User: How can a minibinder grip a beta sheet whose exposed hydrophobic side chains lie among positively charged ones? The target is a DUF3108 domain-containing protein from unclassified Candidatus Omnitrophota.

Target: MKIKKFLVTFATVISVLSFPLQNSFADSVAIKGAMKIQRMGGYVIFINYQTHDKWTDSLLFKVHCKFERGEFTFTSSSLNNIEKGWHKTQIVISDVIKKRYGSLREYKIDLYENGVLVDTKKNY

Starting binder: SELEDRLKEKALNVILSVIRSLGGKVTAGTDREKITEAIAKLPAELQPTAQEMKEDMSERLDGDDAEVEVEQ

Model: It has to cover greasy surface while accommodating the nearby charges. All structures and outcomes here are computed predictions, plausible but unverified by measurement.

User: Edited residues are always the binder's, and their partners the target's. E2 in helix 1 pairs with K84; D56 in helix 3 pairs with K88 and touches F46. True or false: E2D with D56E would boost predicted affinity.

Model: True, predicted affinity rises sharply, making this the current lead. Both salt bridges persist, and the longer E56 also lies against K88. Better charge placement at either position may explain it.

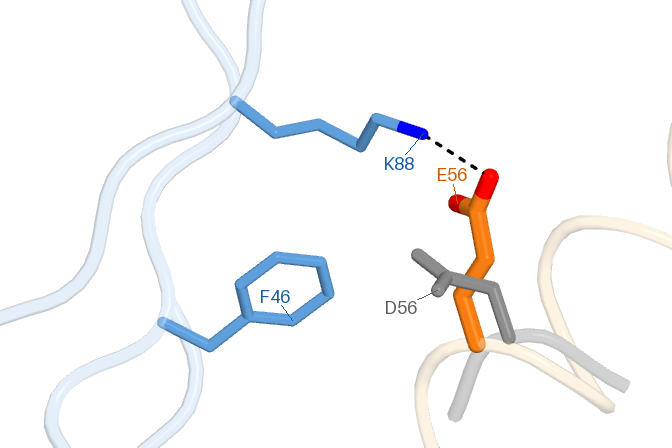
D56E beside target F46 and K88, with the old side chain gray, the new orange and target residues blue. Each close-up shows one of several predicted models, with close polar atoms joined by dashes; the discussion ignores those that don't recur across predictions.

User: Binder D2 pairs with K84; E67 in strand 2 pairs with K36 and hydrogen-bonds to Q38. Should we expect D2E with E67I to improve the binder?

Model: No, expect a steep decline. I67 keeps the backbone bond to Q38, but both salt bridges disappear, which together may account for it.

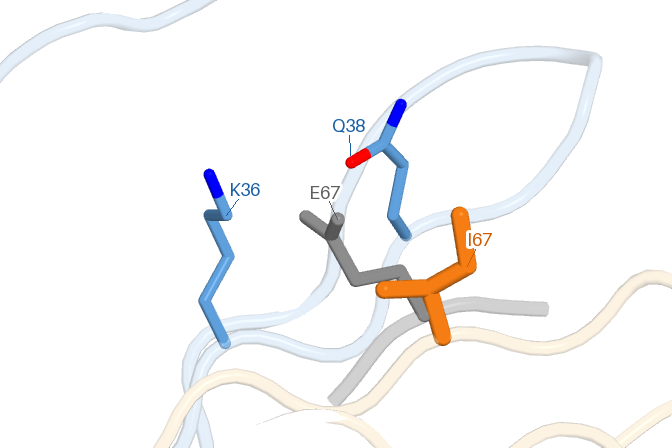
E67I beside target K36 and Q38.

User: K8 touches W86, L61 touches I37, A66 grazes Q38, and E67 holds K36 and Q38. Do K8W, L61I, A66Q and E67Q strengthen predicted binding?

Model: No, predicted binding gets much weaker. No reliable pose emerges, so contacts cannot identify the cause.

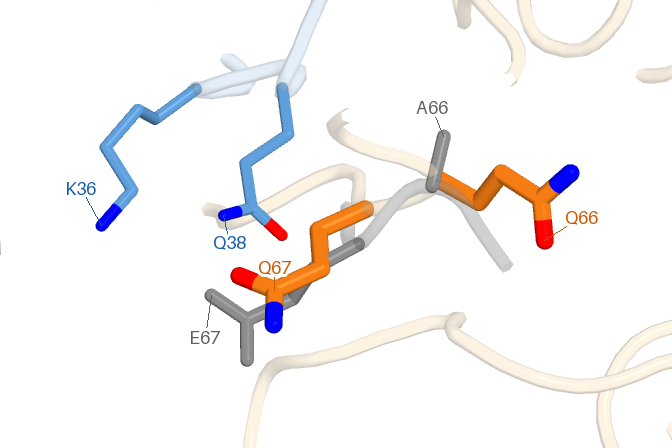
E67Q and A66Q, overlaid on the earlier pose, near target K36 and Q38.

User: E56 meets F46 and K88, E67 holds K36 and Q38, and E71 bonds to A34's backbone. True or false: E56D, E67I and E71D would boost modelled affinity.

Model: True, modelled affinity goes up, and all three carry forward. D56 keeps its partners, I67 loses the K36 salt bridge, and D71 leaves A34 to pair with K121 and touch N123. That new charge pair may compensate.

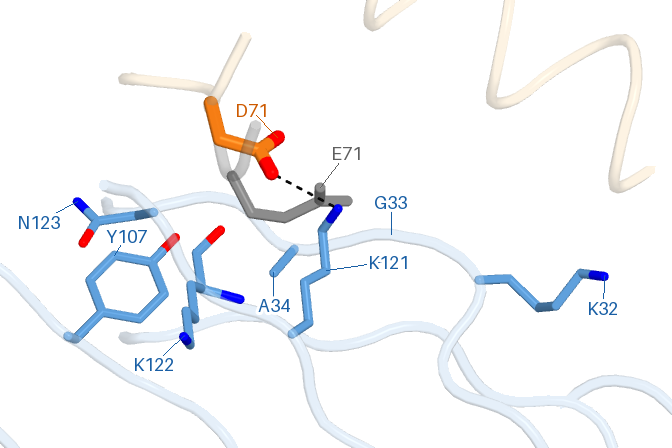
E71D near target A34, K121 and N123.

User: D2 now lacks a steady partner, D5 bonds to Q50 and touches G85, and R60 covers I37 and F46 while bonding to Q90. Should we expect improvement from D2E, D5N and R60H?

Model: No, expect a large decline. H60 adds contact with V44, but the hydrogen bonds to Q50 and Q90 vanish, a plausible cost.

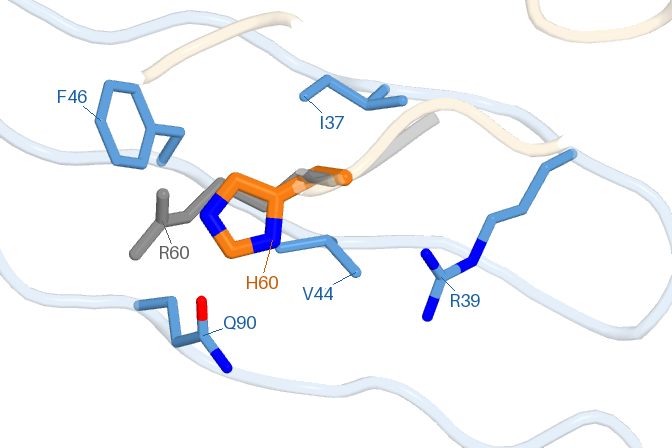
R60H among target I37, V44, F46 and Q90.

User: In helix 3, M57 rests on M35, and R60 on I37 and F46. Does M57I with R60L strengthen computed binding?

Model: No, computed binding gets much weaker. Both keep that packing, but the Q90 bond goes. Binder D5, D56 and L61 also lose contacts, suggesting poorer seating.

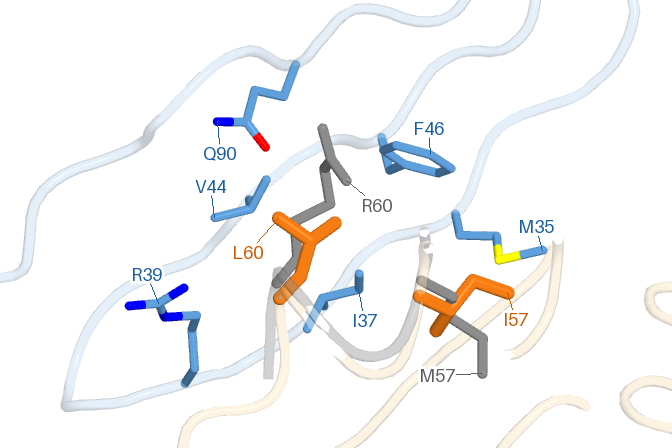
R60L and M57I beside target M35, I37, F46 and Q90.

User: In helix 1, E9 pairs with K32 and touches W86, while I15 skims M35. True or false: E9H with I15L would raise predicted affinity.

Model: False; predicted affinity falls steeply, with no dependable pose to show why.

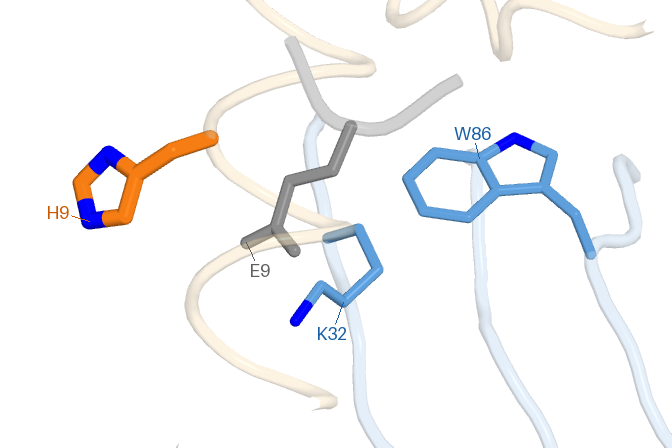
E9H, overlaid on the earlier pose, near target K32 and W86.

User: L16 and M57 touch M35, R60 covers I37 and F46, and D31 in helix 2 has no steady partner. Should we expect L16M, D31F, M57I and R60L to help?

Model: Yes, improvement is expected, and this becomes the current lead. M16 meets G33, I57 spans M35 and F46, and L60 covers I37 and F46 without putting positive charge near K88. F31 makes no steady contact. Since M57I with R60L fared badly before, L16M, D31F or both apparently make the difference.

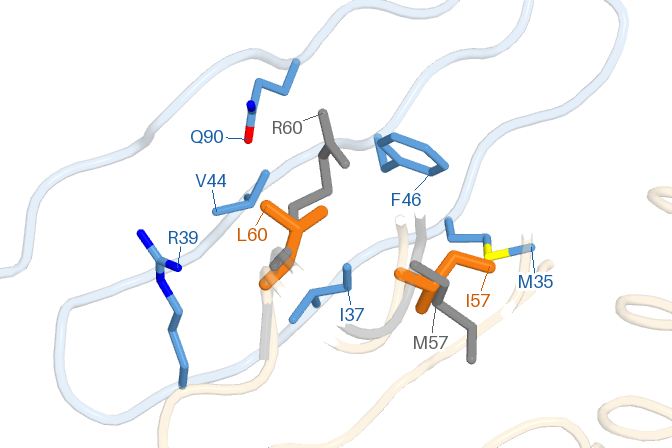
R60L and M57I among target M35, I37 and F46.

User: Loop residues D62 and A66 touch R39, and D62 bonds to the M40 and G41 backbone. Does D62E with A66D strengthen predicted binding?

Model: No, predicted binding stays about the same, so the current lead stands. E62 gains a salt bridge to R39 but loses the M40 bond, perhaps an even trade. D66 touches Q38 and R39.

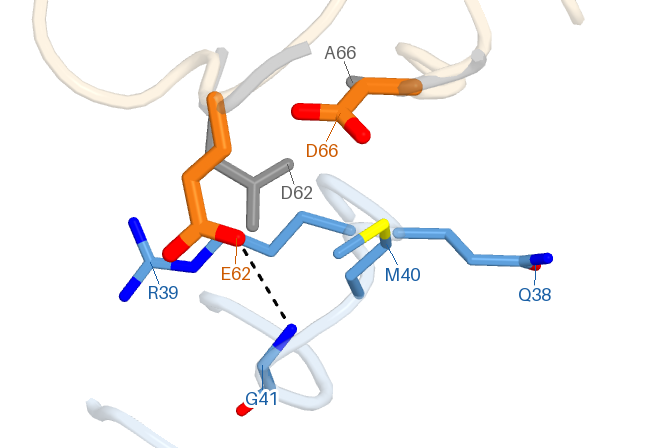
D62E and A66D beside target Q38, R39, M40 and G41.

User: D5 bonds to Q50 and W86, L60 covers I37 and F46, and E69 pairs with K36 through backbone and charge. True or false: D5L, L60S and E69R would boost computed affinity.

Model: False; computed affinity drops sharply. L5 loses those hydrogen bonds, S60 reaches Q90 but leaves I37, and R69 bonds to Q38 instead of K36, possibly through charge repulsion. Any could contribute.

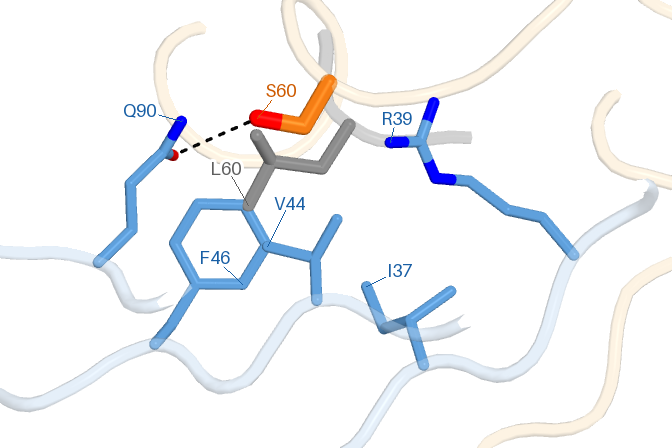
L60S near target I37, F46 and Q90.

User: E9 meets K32 and W86, and I67 lies along Q38. If we introduced E9W and I67W, should we expect improvement?

Model: No, expect no meaningful change; neither is kept. W9 touches both partners without the salt bridge, while W67 adds K36 and Y43. Extra packing may offset the lost charge pair.

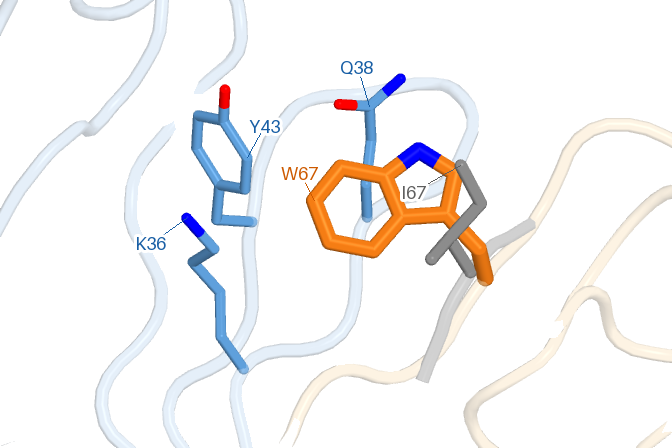
I67W beside target K36, Q38 and Y43.

User: G23 has no steady partner, I57 spans M35 and F46, and D62 holds the R39 loop. Do G23K, I57F and D62E strengthen modelled binding?

Model: No, modelled binding weakens greatly, and the pose is uncertain. D62E was tolerated earlier, so crowding by phenylalanine or losing a flexible loop glycine seems likelier.

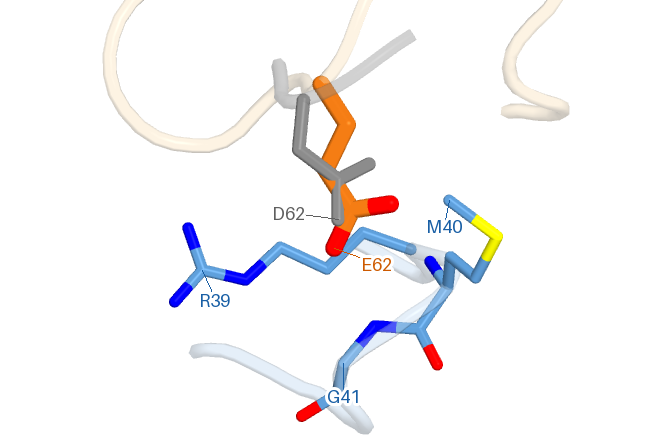
D62E, overlaid on the earlier pose, near target R39, M40 and G41.

User: D62 holds that same loop, and I67 meets Q38. True or false: D62Y with I67F would boost predicted affinity.

Model: False; predicted affinity stays level, leaving the current lead unchanged. Y62 swaps bonds to M40 and G41 for one to R39, and F67 preserves the Q38 backbone pairing. Both sites seem to have room for rings.

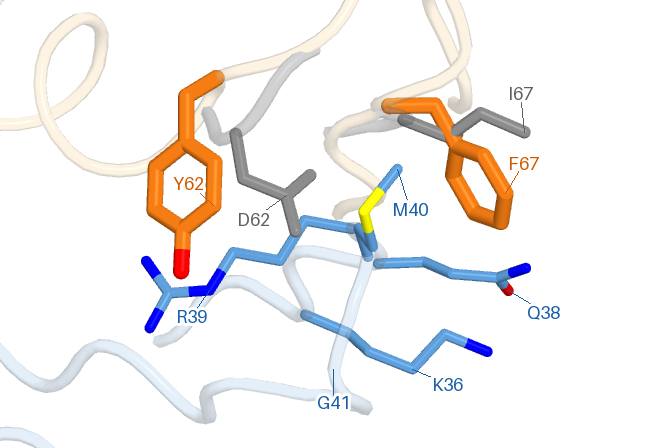
D62Y and I67F beside target Q38, R39, M40 and G41.

User: D5 meets Q50, G85 and W86; M53 touches W86, A66 touches R39, and V68 touches M35. Should we expect gains from D5S, M53I, A66W and V68F?

Model: No, expect a large decline. S5 retains only Q50, I53 loses W86, and W66 merely brushes Q38, though F68 keeps M35. Loosening the hold around W86 may be costly.

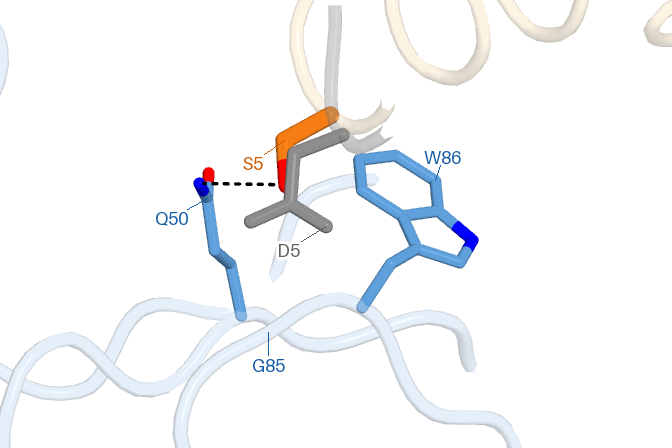
D5S near target Q50, G85 and W86.

User: K8 lies on W86, and E69 pairs with K36. Does K8Y with E69D strengthen predicted binding?

Model: No, predicted binding gets much weaker. Both keep their partners, and Y8 adds a bond to N48, so local contacts don't explain it. Elsewhere, binder D5 loses Q50 and binder E9 loses K32, hinting that helix 1 shifts.

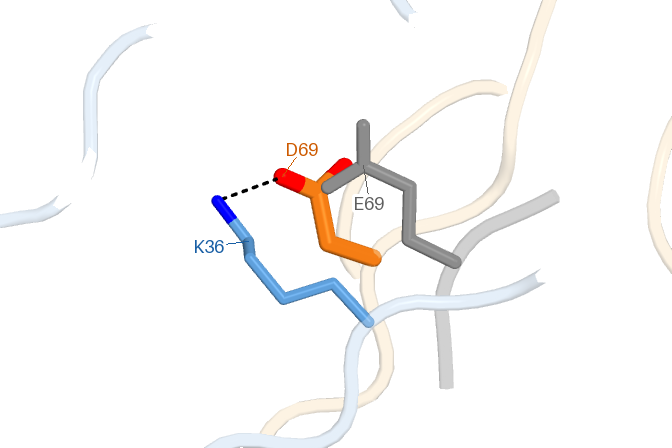
E69D beside target K36, with the old binder overlaid on the new pose.

User: D2 pairs with K84 in the current lead, M53 touches W86, and A66 touches R39. True or false: D2E, M53W and A66H would raise modelled affinity.

Model: False; modelled affinity falls a long way. W53 meets N48 and W86, and H66 keeps R39, but E2 loses K84, and binder D5 and E9 shed contacts. The bulky ring or the longer acid may unsettle helix 1.

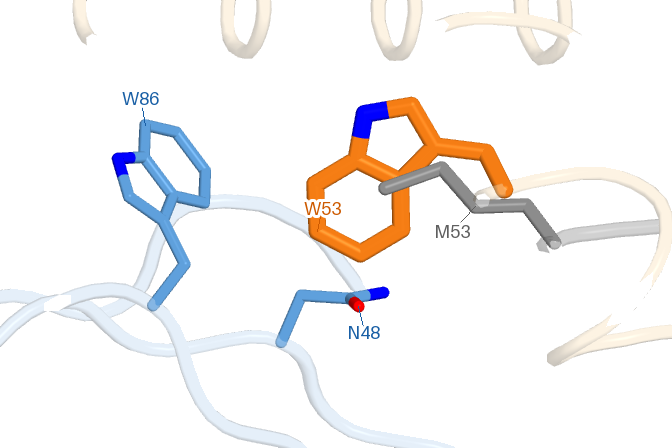
M53W beside target N48 and W86.

User: L12 nestles among K32, N48 and W86, and D62 holds the R39 loop. Should we expect L12K with D62N to improve things?

Model: No, expect a severe decline, without a trustworthy pose. Burying a positive charge beside target K32 is a plausible cause, though D62N may contribute.

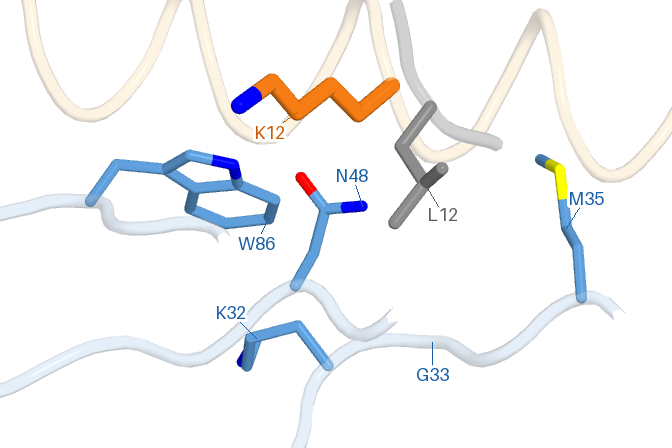
L12K, overlaid on the earlier pose, near target K32, N48 and W86.

User: K8 touches W86, and M16 touches G33. Does K8M with M16H strengthen computed binding?

Model: No, computed binding stays about the same, and neither is kept. M8 still lies on W86, suggesting that lysine's hydrocarbon stretch is what serves there. H16 moves to M35.

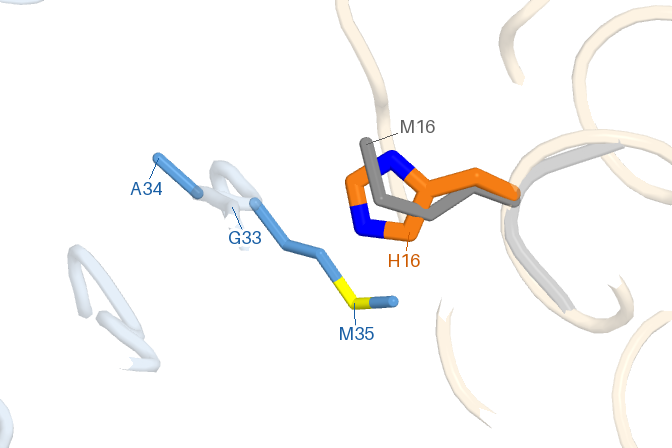
M16H near target G33, A34 and M35.

User: Which variant ranks best overall?

Model: The one carrying E2D, L16M, D31F, M57I, R60L, E67I and E71D, predicted to bind far better than the start, with a confidently modelled interface: SDLEDRLKEKALNVIMSVIRSLGGKVTAGTFREKITEAIAKLPAELQPTAQEMKEDISELLDGDDAIVEVDQ

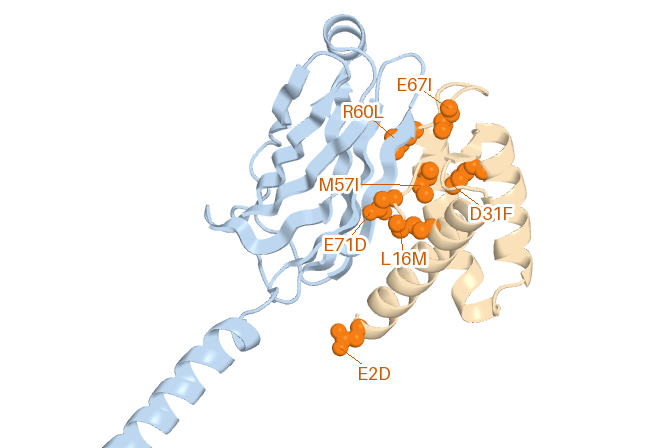
The final complex, with the target pale blue, the binder pale orange and side chains differing from the start as orange spheres.

User: What does this target want from a binder?

Model: The predictions favor a center of medium-sized hydrophobic side chains: binder L12 and M53 against target W86, and binder I57 and L60 over target M35, I37 and F46. The latter pair is favored only alongside binder M16 and F31. Binder positions 67 and 69 pair backbones with target Q38 and K36.

Around that center, they favor acids: binder D2, E9, D56, E69 and D71 face target K84, K32, K88, K36 and K121, respectively, while binder D5 bonds to Q50. Binder positions 62 and 67 accept varied side chains.

They disfavor variants that put charge at binder position 12, add rings at 53 or 57, lengthen D2, or replace D5 or E69. Because the edits come in groups, each of these single-position preferences remains an inference.